The starting design is a 120-residue nanobody (VHH), modelled against a mostly helical surface of an HPt domain-containing protein from Cytophagales.

Starting nanobody: EVQLVESGGGLVQPGGSLRLSCAASGFTFEDYIMSWVRQAPGKGLEWIGRIFFGSRTKYNPSLKSLVTISRDNSKNTLYLQMNSLRAEDTATYYCATGLVLGGGDDFGYWGQGTTVTVSS

Target: MYQLISPQTIIQYFGDDDKEMLQEMVQIILDTNLNDLKHLHPHYEEKDFSSIKKKCHKAKPSMSYVGAVETRKLLEKIESDLENSRPTYEVLLEHIHIIDKELKHFLDNL

Folding the sequences together gives this model.
């Protein structure tokens, strides 16, 4: 059912005994890390690699918490070669849109 | 590289209080779920609690009334406040990143621990 996230991993990190808290924590990931990663194109156009690195680095633990291991690898790849990372970002952006939908579906089925 | 360094352990009398600190470096502290665990001599690991981003907390139900976990993101420091200490609280206390599913679960990084001895 889920291509990129792991419900098992989410529950291992956040628990399943307080669904309101689980929803709150997952919503924070949606509103902060995922939203930030959707909007890196202006930073690439301005060659603001410091901001790109910061936002990718900040999102890595959240990808682990939702079980998005392949997506975390893309973040690490971007950080390892920022100046040549634009093609990797386009793949990451595909992942981010999928994860956004999957997390919302996960929350709807609590 | 990631470092977690616990401090504040020592000898305390029964009924006393103690605040432990965990200094973190090498990662974006505010974005990590952080945990306290302890290990009494000759026993397995016991989860104390964890603190999430946004400062929400979850505690081991058996310890909930005795402990408070907090974080100061501006200092990259995790805290454990312990009150009404008893001999059974004698243990080495660790801070950690990642999952803690009860004794011995695999999770990111551990500190070296700080020892608390509660002695009458």
């Amino acid at each position: 059912m889920y291509q990129l996230i792991s419900p098992q991993t989410i529950i291992q990190y956040f628990g399943d005994d307080d669904k309101e808290m689980l929803q709150e924590m997952v919503q924070i990931i949606l509103d902060t890390n995922l939203n930030d990663l959707k909007h890196l194109h202006p930073h690439y156009e301005e060659k603001d690699f410091s901001s790109i690195k910061k936002k990718c680095h900040k999102a890595k633990p959240s990808m682990s918490y939702v079980g998005a291991v392949e997506t975390r690898k893309l973040l690490e790849k971007i950080e390892s070669d920022l100046e040549n990372s634009r093609p990797t970002y386009e793949v990451l952006l595909e992942h981010i849109h999928i994860i956004d939908k999957e997390l919302k579906h996960f929350l709807d089925n609590l | 590289e990631v470092q977690l360094v616990e401090s504040g352990g020592g000898l305390v009398q029964p009924g006393g209080s103690l605040r432990l600190s965990c200094a973190a470096s090498g990662f974006t502290f505010e974005d990590y779920i952080m945990s306290w665990v302890r290990q009494a001599p000759g026993k397995g690991l016991e989860w104390i609690g964890r603190i999430f981003f946004g400062s929400r907390t979850k505690y081991n139900p058996s310890l909930k009334s005795l402990v408070t976990i907090s974080r100061d993101n501006s200092k990259n420091t995790l805290y454990l406040q312990m009150n009404s200490l008893r001999a059974e609280d004698t243990a080495t206390y660790y801070c950690a990143t990642g999952l803690v599913l009860g004794g011995g679960d695999d999770f990111g990084y551990w500190g070296q621990g700080t020892t608390v001895t509660v002695s009458s």

All structures and binding outcomes here are computed, not measured. Residues are numbered sequentially along each chain, not by an antibody scheme.

At the centre of the interface, binder I33 in CDR1 rests against target Y13, F14 and Y65. From CDR2, F52 covers target F14, M21 and M25, while F53 reaches target F14, M25, I28, I29 and Y65. Salt bridges border this hydrophobic patch: binder E30 and D31 pair with target K58, binder R56 with target D18 and E24, and the binder's own K58 with target D17. CDR3 lays L99 against target Q12 and Y13.

Each mutant is built from, and compared with, the best design so far, called the parent sequence.

## Mutant 1: D31→E/R56→L

Consider D31→E/R56→L. Does it raise, lower, or preserve binding to the target?

Result: It lowers predicted binding.

Binder E31 still touches target K58 but loses the salt bridge. Binder L56 lies against target M21 and M25, giving up arginine's pairing with D18 and E24. The lost charge pairs may explain the decline, though the two changes cannot be separated here.

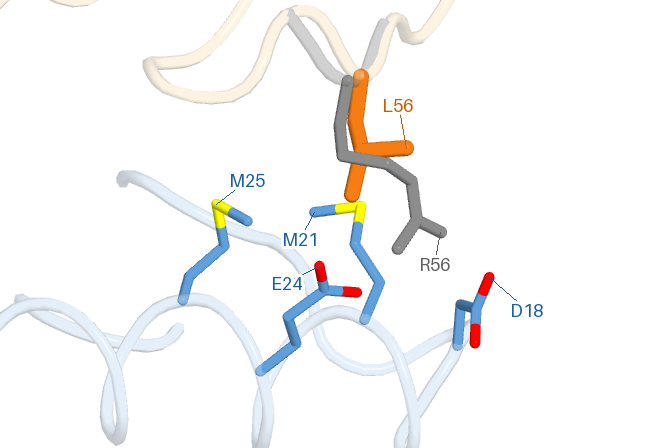
R56→L beside target D18, M21, E24 and M25, with the old side chain in gray, the new one in orange and target residues in blue. Dashes in these pictures mark polar contacts in a single prediction; a bond that most other predictions lack is treated as absent in the text.

## Mutant 2: L101→S

Should I expect L101→S to boost binding?

Result: No, expect about the same binding.

In CDR3, L101 has no stable contact with the target, and serine only grazes target Q12. There seems to be little to lose by making this side chain small and polar.

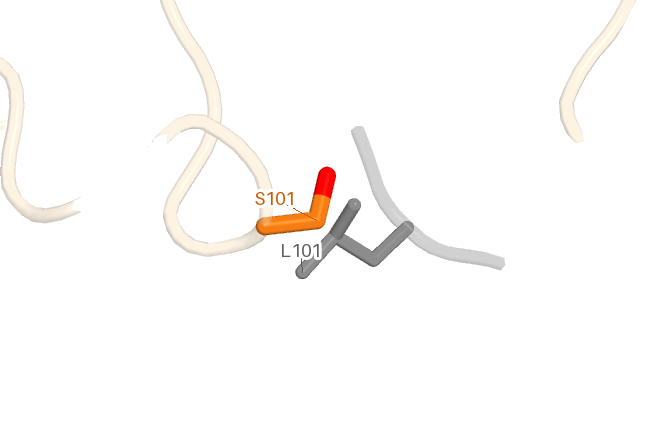
L101→S, with the old binder laid onto the new pose and no target residue near enough to draw.

## Mutant 3: K58→Q

How does K58→Q in the binder change affinity for the target?

Result: It is predicted to lower it.

Glutamine keeps the hydrogen bond to the backbone of target F14, but loses the salt bridge to D17 and the contact with M21. Lysine probably suits this spot because it offers both a positive tip for the aspartate and a long hydrocarbon stem for the methionine.

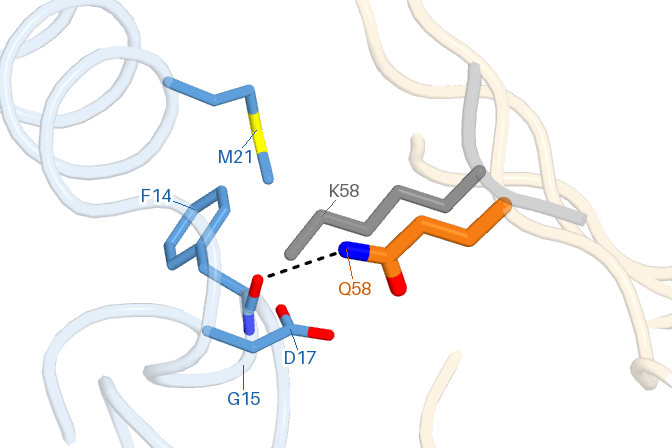
Binder K58→Q beside target F14, G15, D17 and M21.

## Mutant 4: D31→I

Suppose D31→I were introduced into the binder. What would happen to its binding?

Result: Little change is predicted.

Isoleucine gives up aspartate's contact and salt bridge with target K58. Instead it leans on target P61 and forms a backbone hydrogen bond to Y65, while binder T28 settles against target K58. The gains may offset the loss, or the salt bridge may be worth little.

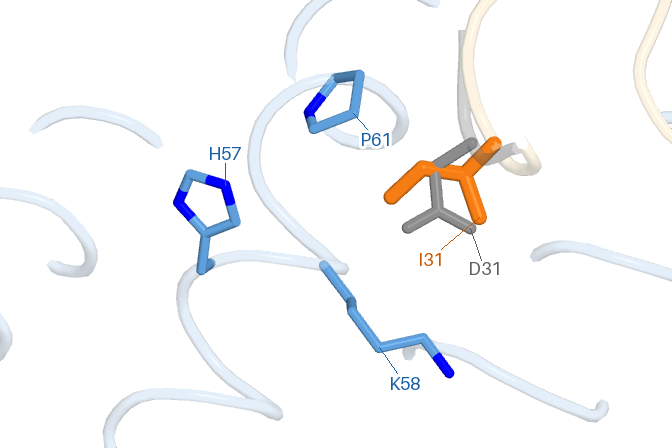
D31→I beside target H57, K58 and P61.

## Mutant 5: F52→S/L101→V

Consider F52→S/L101→V. Does binding rise, fall, or hold?

Result: Predicted binding falls sharply.

The mutant cannot be placed reliably on the target, so its contacts are unknown. Serine is a poor substitute for a ring covering target F14, M21 and M25. Since binder position 101 has already tolerated a change, F52→S is the likelier cause.

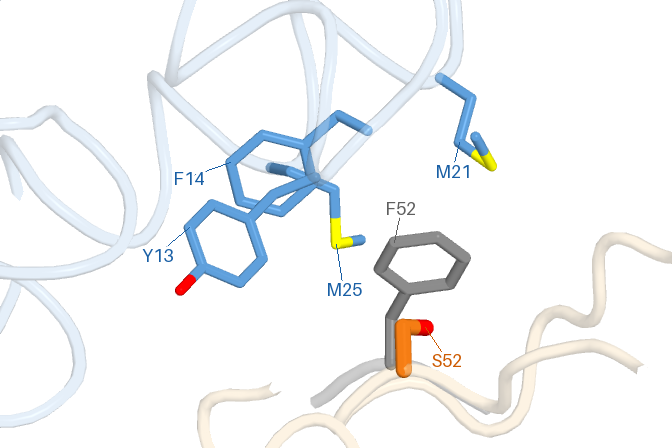
F52→S with target Y13, F14, M21 and M25.

## Mutant 6: R50→F/G98→A

Should I expect R50→F/G98→A to boost binding?

Result: No, expect a large decline.

In the parent sequence, both residues only brush the target. The new F50 meets target F14 and M21, A98 has no lasting contact, and the whole binder shifts. Its L99 and L101 gain contacts, but I33 loses target Y13 and F53 loses target F14 and M25. The changes appear to win new packing at the expense of the existing core.

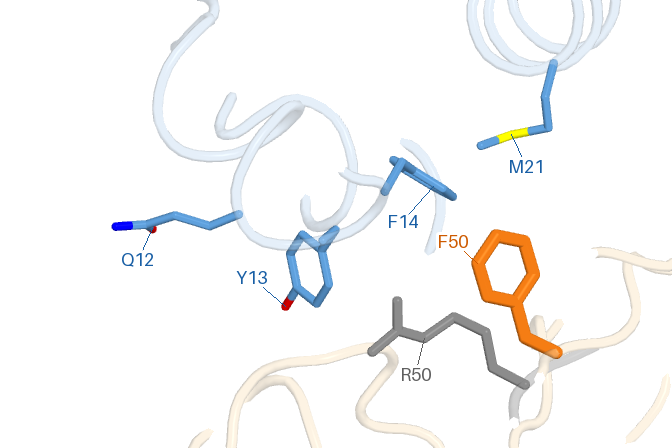
R50→F beside target Q12, Y13, F14 and M21.

## Mutant 7: I33→L

How does I33→L change affinity for the target?

Result: It raises predicted affinity, and this mutant becomes the parent sequence.

Leucine touches the same target Y13, F14 and Y65 and keeps the backbone hydrogen bond to Y65. In CDR3, V100 picks up target Y13 as L99 lets go of Q12 and Y13. Leucine branches farther from the backbone than isoleucine, which may fit these aromatic rings better.

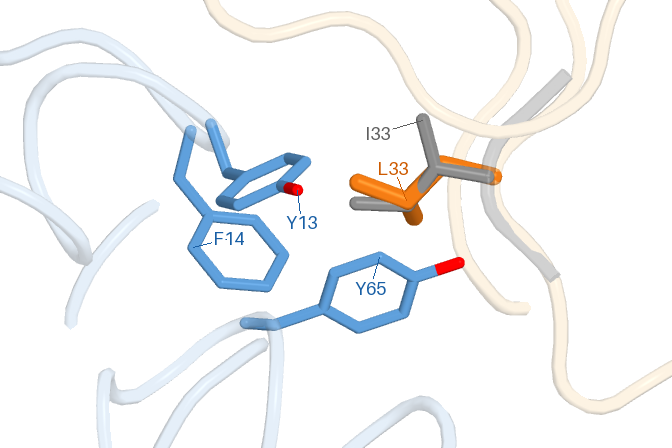
I33→L among target Y13, F14 and Y65.

## Mutant 8: G54→R/V100→I

Suppose G54→R/V100→I were introduced. What would happen to binding?

Result: It is predicted to improve, and both changes join the parent sequence.

Where glycine makes no stable contact, binder R54 reaches target I28. Meanwhile, I100 loses valine's contacts with target Q12 and Y13, and binder R56 loses its salt bridge to target D18. Arginine's long stem may usefully extend the hydrophobic coverage, but neither change is tested alone.

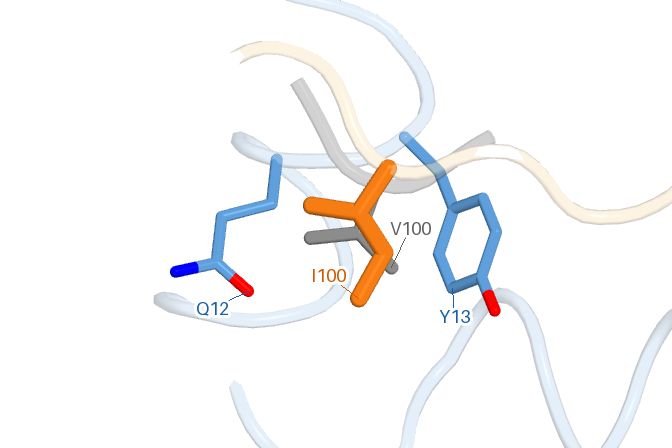
V100→I with target Q12 and Y13.

## Mutant 9: R54→W

Consider R54→W. Does it raise, lower, or preserve binding?

Result: It lowers computed binding.

Tryptophan keeps target I28, spreads over F14, M21, E24 and M25, and hydrogen-bonds to E24. Binder R56 also regains target D18. Yet binder L33 loses target F14, and both F52 and F53 lose target M25. The big ring seems to compete for surface that its neighbours already cover well.

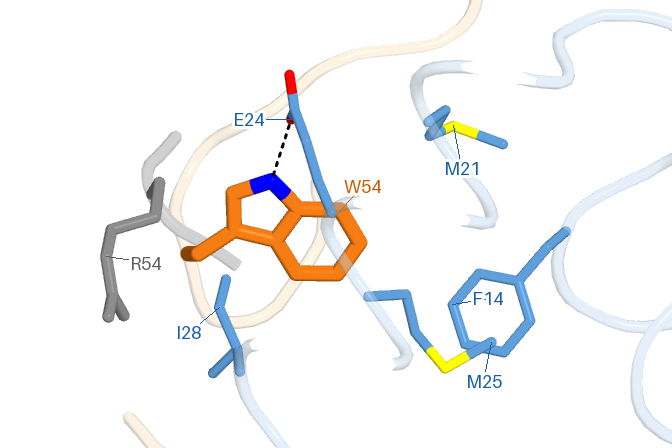
R54→W beside target F14, M21, E24, M25 and I28.

## Mutant 10: L33→A

Should I expect L33→A to boost binding?

Result: No, expect a steep decline.

The prediction yields no trustworthy arrangement of the complex. Alanine's single methyl group presumably cannot fill the space that leucine occupies among target Y13, F14 and Y65.

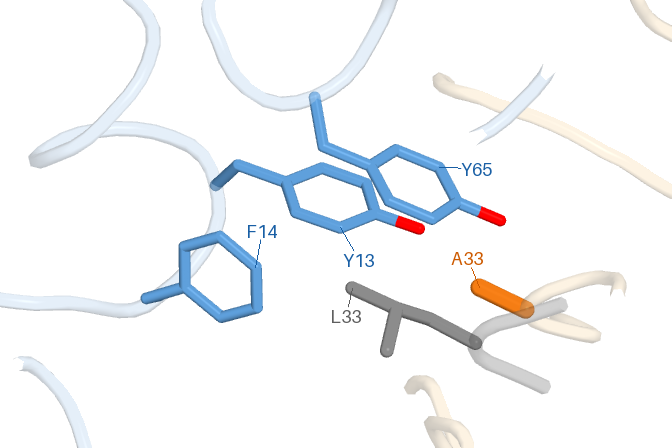
L33→A with target Y13, F14 and Y65.

## Mutant 11: F29→L/G108→S

How does F29→L/G108→S change affinity for the target?

Result: It raises modelled affinity, and both changes enter the parent sequence.

Neither position holds a contact with the target before or after, and binder D31 loses its salt bridge to target K58. The contacts do not explain this gain. An effect on the shape of CDR1 or CDR3 is possible.

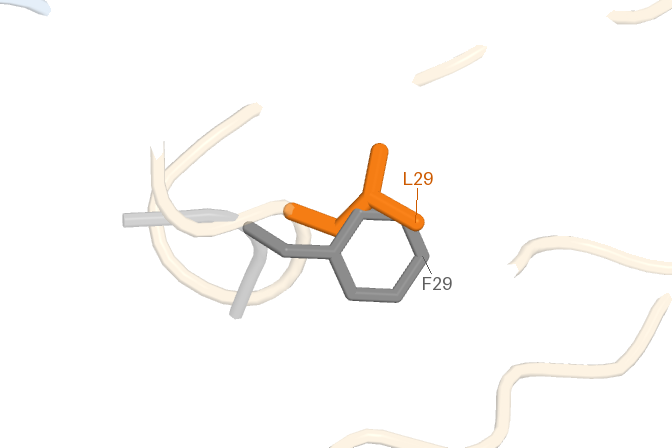
F29→L, with no target residue near enough to draw.

## Mutant 12: Y32→M

Suppose Y32→M were introduced into the binder. What would happen to its binding?

Result: Little change is expected.

Methionine rests on target P61 just as tyrosine does. The proline seems content with a nonpolar surface, aromatic or not.

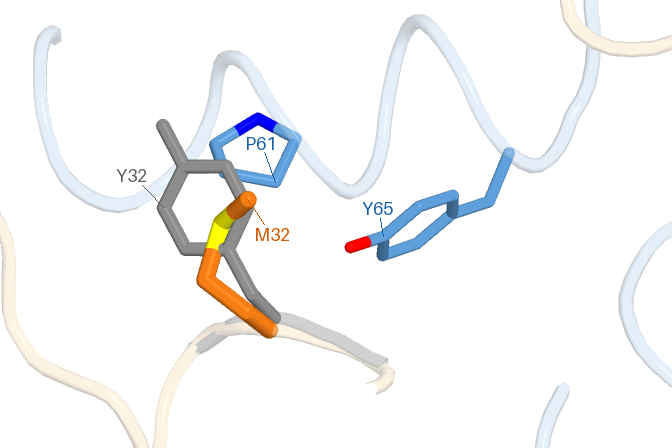
Y32→M beside target P61 and Y65.

## Mutant 13: G26→T/F107→Y

Consider G26→T/F107→Y. Does it strengthen, weaken, or preserve binding?

Result: It preserves predicted binding.

Binder position 26 loses a glancing touch with target H57. Position 107 trades a faint contact with target S64 for packing against R72. These exchanges lie outside the hydrophobic core and seem to add up to little.

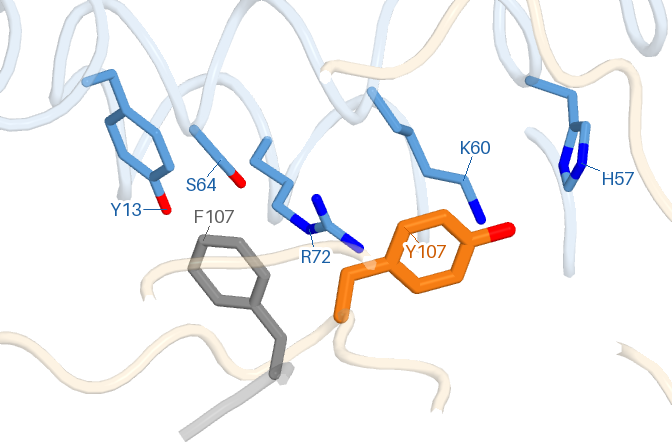
F107→Y with target Y13, H57, K60, S64 and R72.

## Mutant 14: D31→N

Should I expect D31→N to boost binding?

Result: No, expect essentially no change.

Asparagine is close to aspartate in shape and keeps the contact with target K58. The parent sequence already lacks a salt bridge here, which may be why removing the charge matters so little.

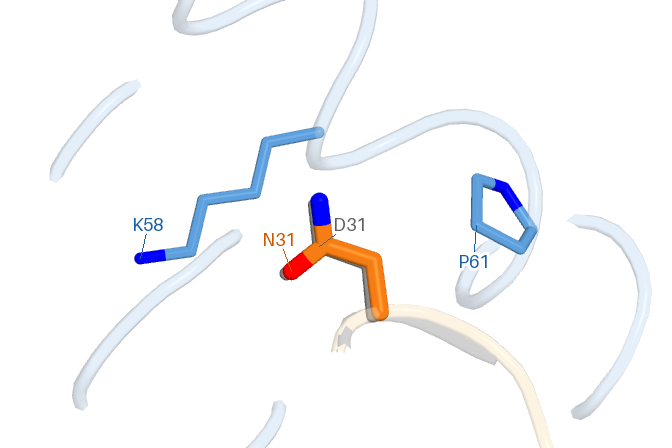
D31→N beside target K58 and P61.

## Mutant 15: F27→M/L33→V

How does F27→M/L33→V change affinity for the target?

Result: The prediction is lower affinity.

Binder V33 keeps its packing and backbone hydrogen bond with target Y65 but no longer reaches Y13 or F14. Position 27 loses only a light touch on target H57. Valine's shorter reach is the more plausible cause, although the pair does not isolate it.

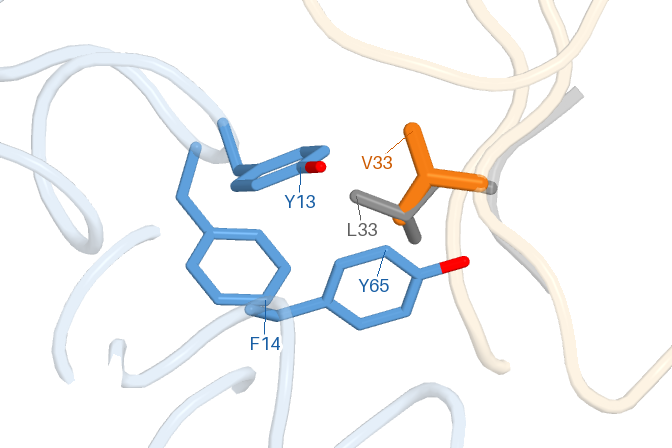
L33→V with target Y13, F14 and Y65.

## Mutant 16: D31→F/F52→L

Suppose D31→F/F52→L were introduced. What would happen to binding?

Result: It is expected to weaken.

Binder F31 adds target H57 to its contact with target K58. Binder L52 holds target M21 and M25 but loses F14, and binder K58 loses its hydrogen bond to that residue's backbone. Given how position 31 tolerates isoleucine and asparagine, the looser hold on target F14 is the likelier explanation.

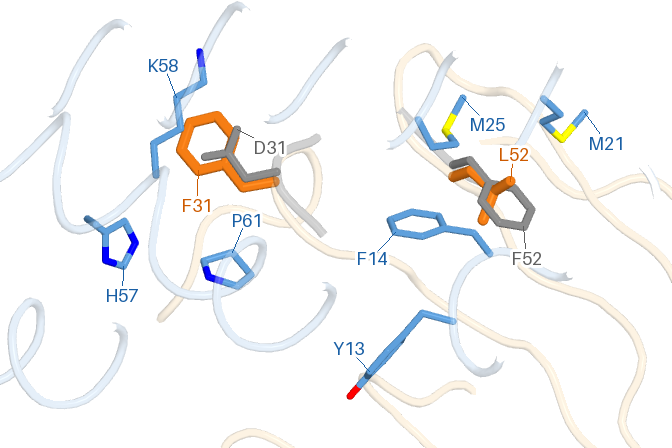
F52→L and D31→F with target Y13, F14, M21, M25, H57, K58 and P61.

## Mutant 17: L33→F/R54→Y

Consider L33→F/R54→Y. Does it raise, lower, or preserve binding?

Result: It greatly lowers predicted binding.

Binder F33 keeps target F14 and Y65 but loses Y13, while Y54 touches target I28 as arginine does. Nearby, binder F52 loses target M25 and F53 loses target F14. Either new ring, or both, may crowd the core out of its fit.

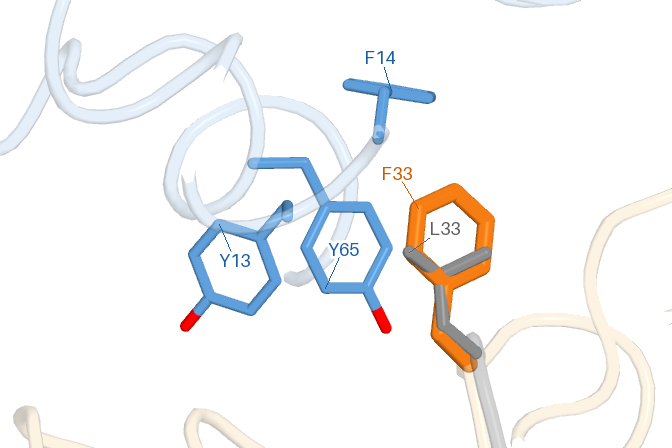
L33→F with target Y13, F14 and Y65.

## Mutant 18: L33→A

Should I expect L33→A to boost binding now that the parent sequence carries F29→L/G108→S?

Result: No, again expect a large decline.

This time there is a pose to inspect. Alanine retains target Y13 and Y65, including the backbone hydrogen bond, but loses F14. Binder F52 gains target Y13 and loses M25, as though sliding toward the gap. The backbone bond apparently cannot make up for the missing bulk.

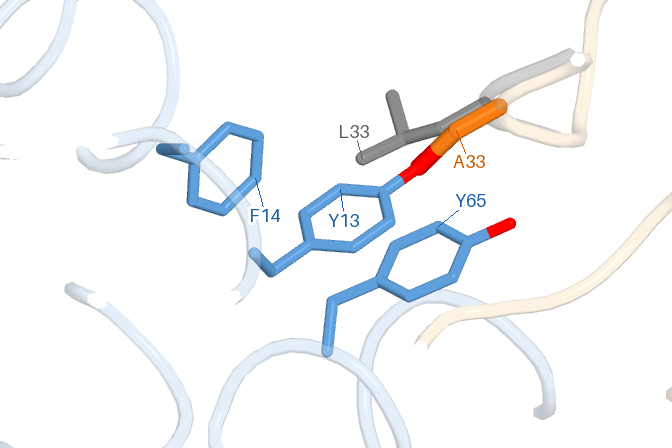
L33→A beside target Y13, F14 and Y65.

## What this target wants

The best design overall is mutant 11, carrying F29→L/I33→L/G54→R/V100→I/G108→S. It is predicted to bind far better than the starting design, and its interface is modelled with confidence.

Final nanobody: EVQLVESGGGLVQPGGSLRLSCAASGFTLEDYLMSWVRQAPGKGLEWIGRIFFRSRTKYNPSLKSLVTISRDNSKNTLYLQMNSLRAEDTATYYCATGLILGGGDDFSYWGQGTTVTVSS

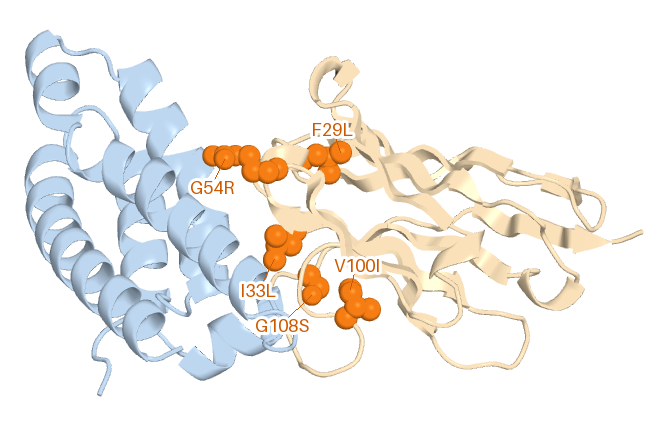
The final complex, with the target in pale blue, the binder in pale orange and side chains that differ from the start as orange spheres.

The predictions favor a closely fitted hydrophobic core, with binder L33, F52 and F53 covering target Y13, F14, M21, M25, I28, I29 and Y65. At position 33, leucine beats isoleucine, alanine fares far worse, and mutants containing valine or phenylalanine also decline. Position 52 appears to need its aromatic ring, though it is only changed alongside other positions. The case for F53 rests on its contacts alone.

Around that core, the predictions favor long, positively charged side chains. Binder K58 pairs with target D17 and outperforms glutamine. With less direct support, R56 pairs with target E24 and R54 covers target I28. In the final model, binder R50 and D105 also hydrogen-bond to target Y13, and L99 again lies against target Q12 and Y13. Binder positions 31, 32 and 101 are more forgiving.

The changes to avoid, by these predictions, are shrinking the core side chains, removing the positive charges facing target D17 and E24, and adding large rings at binder positions 33, 50 or 54. A new side chain can touch more of the target and still lower predicted binding when its neighbours lose their hold on target F14 and M25.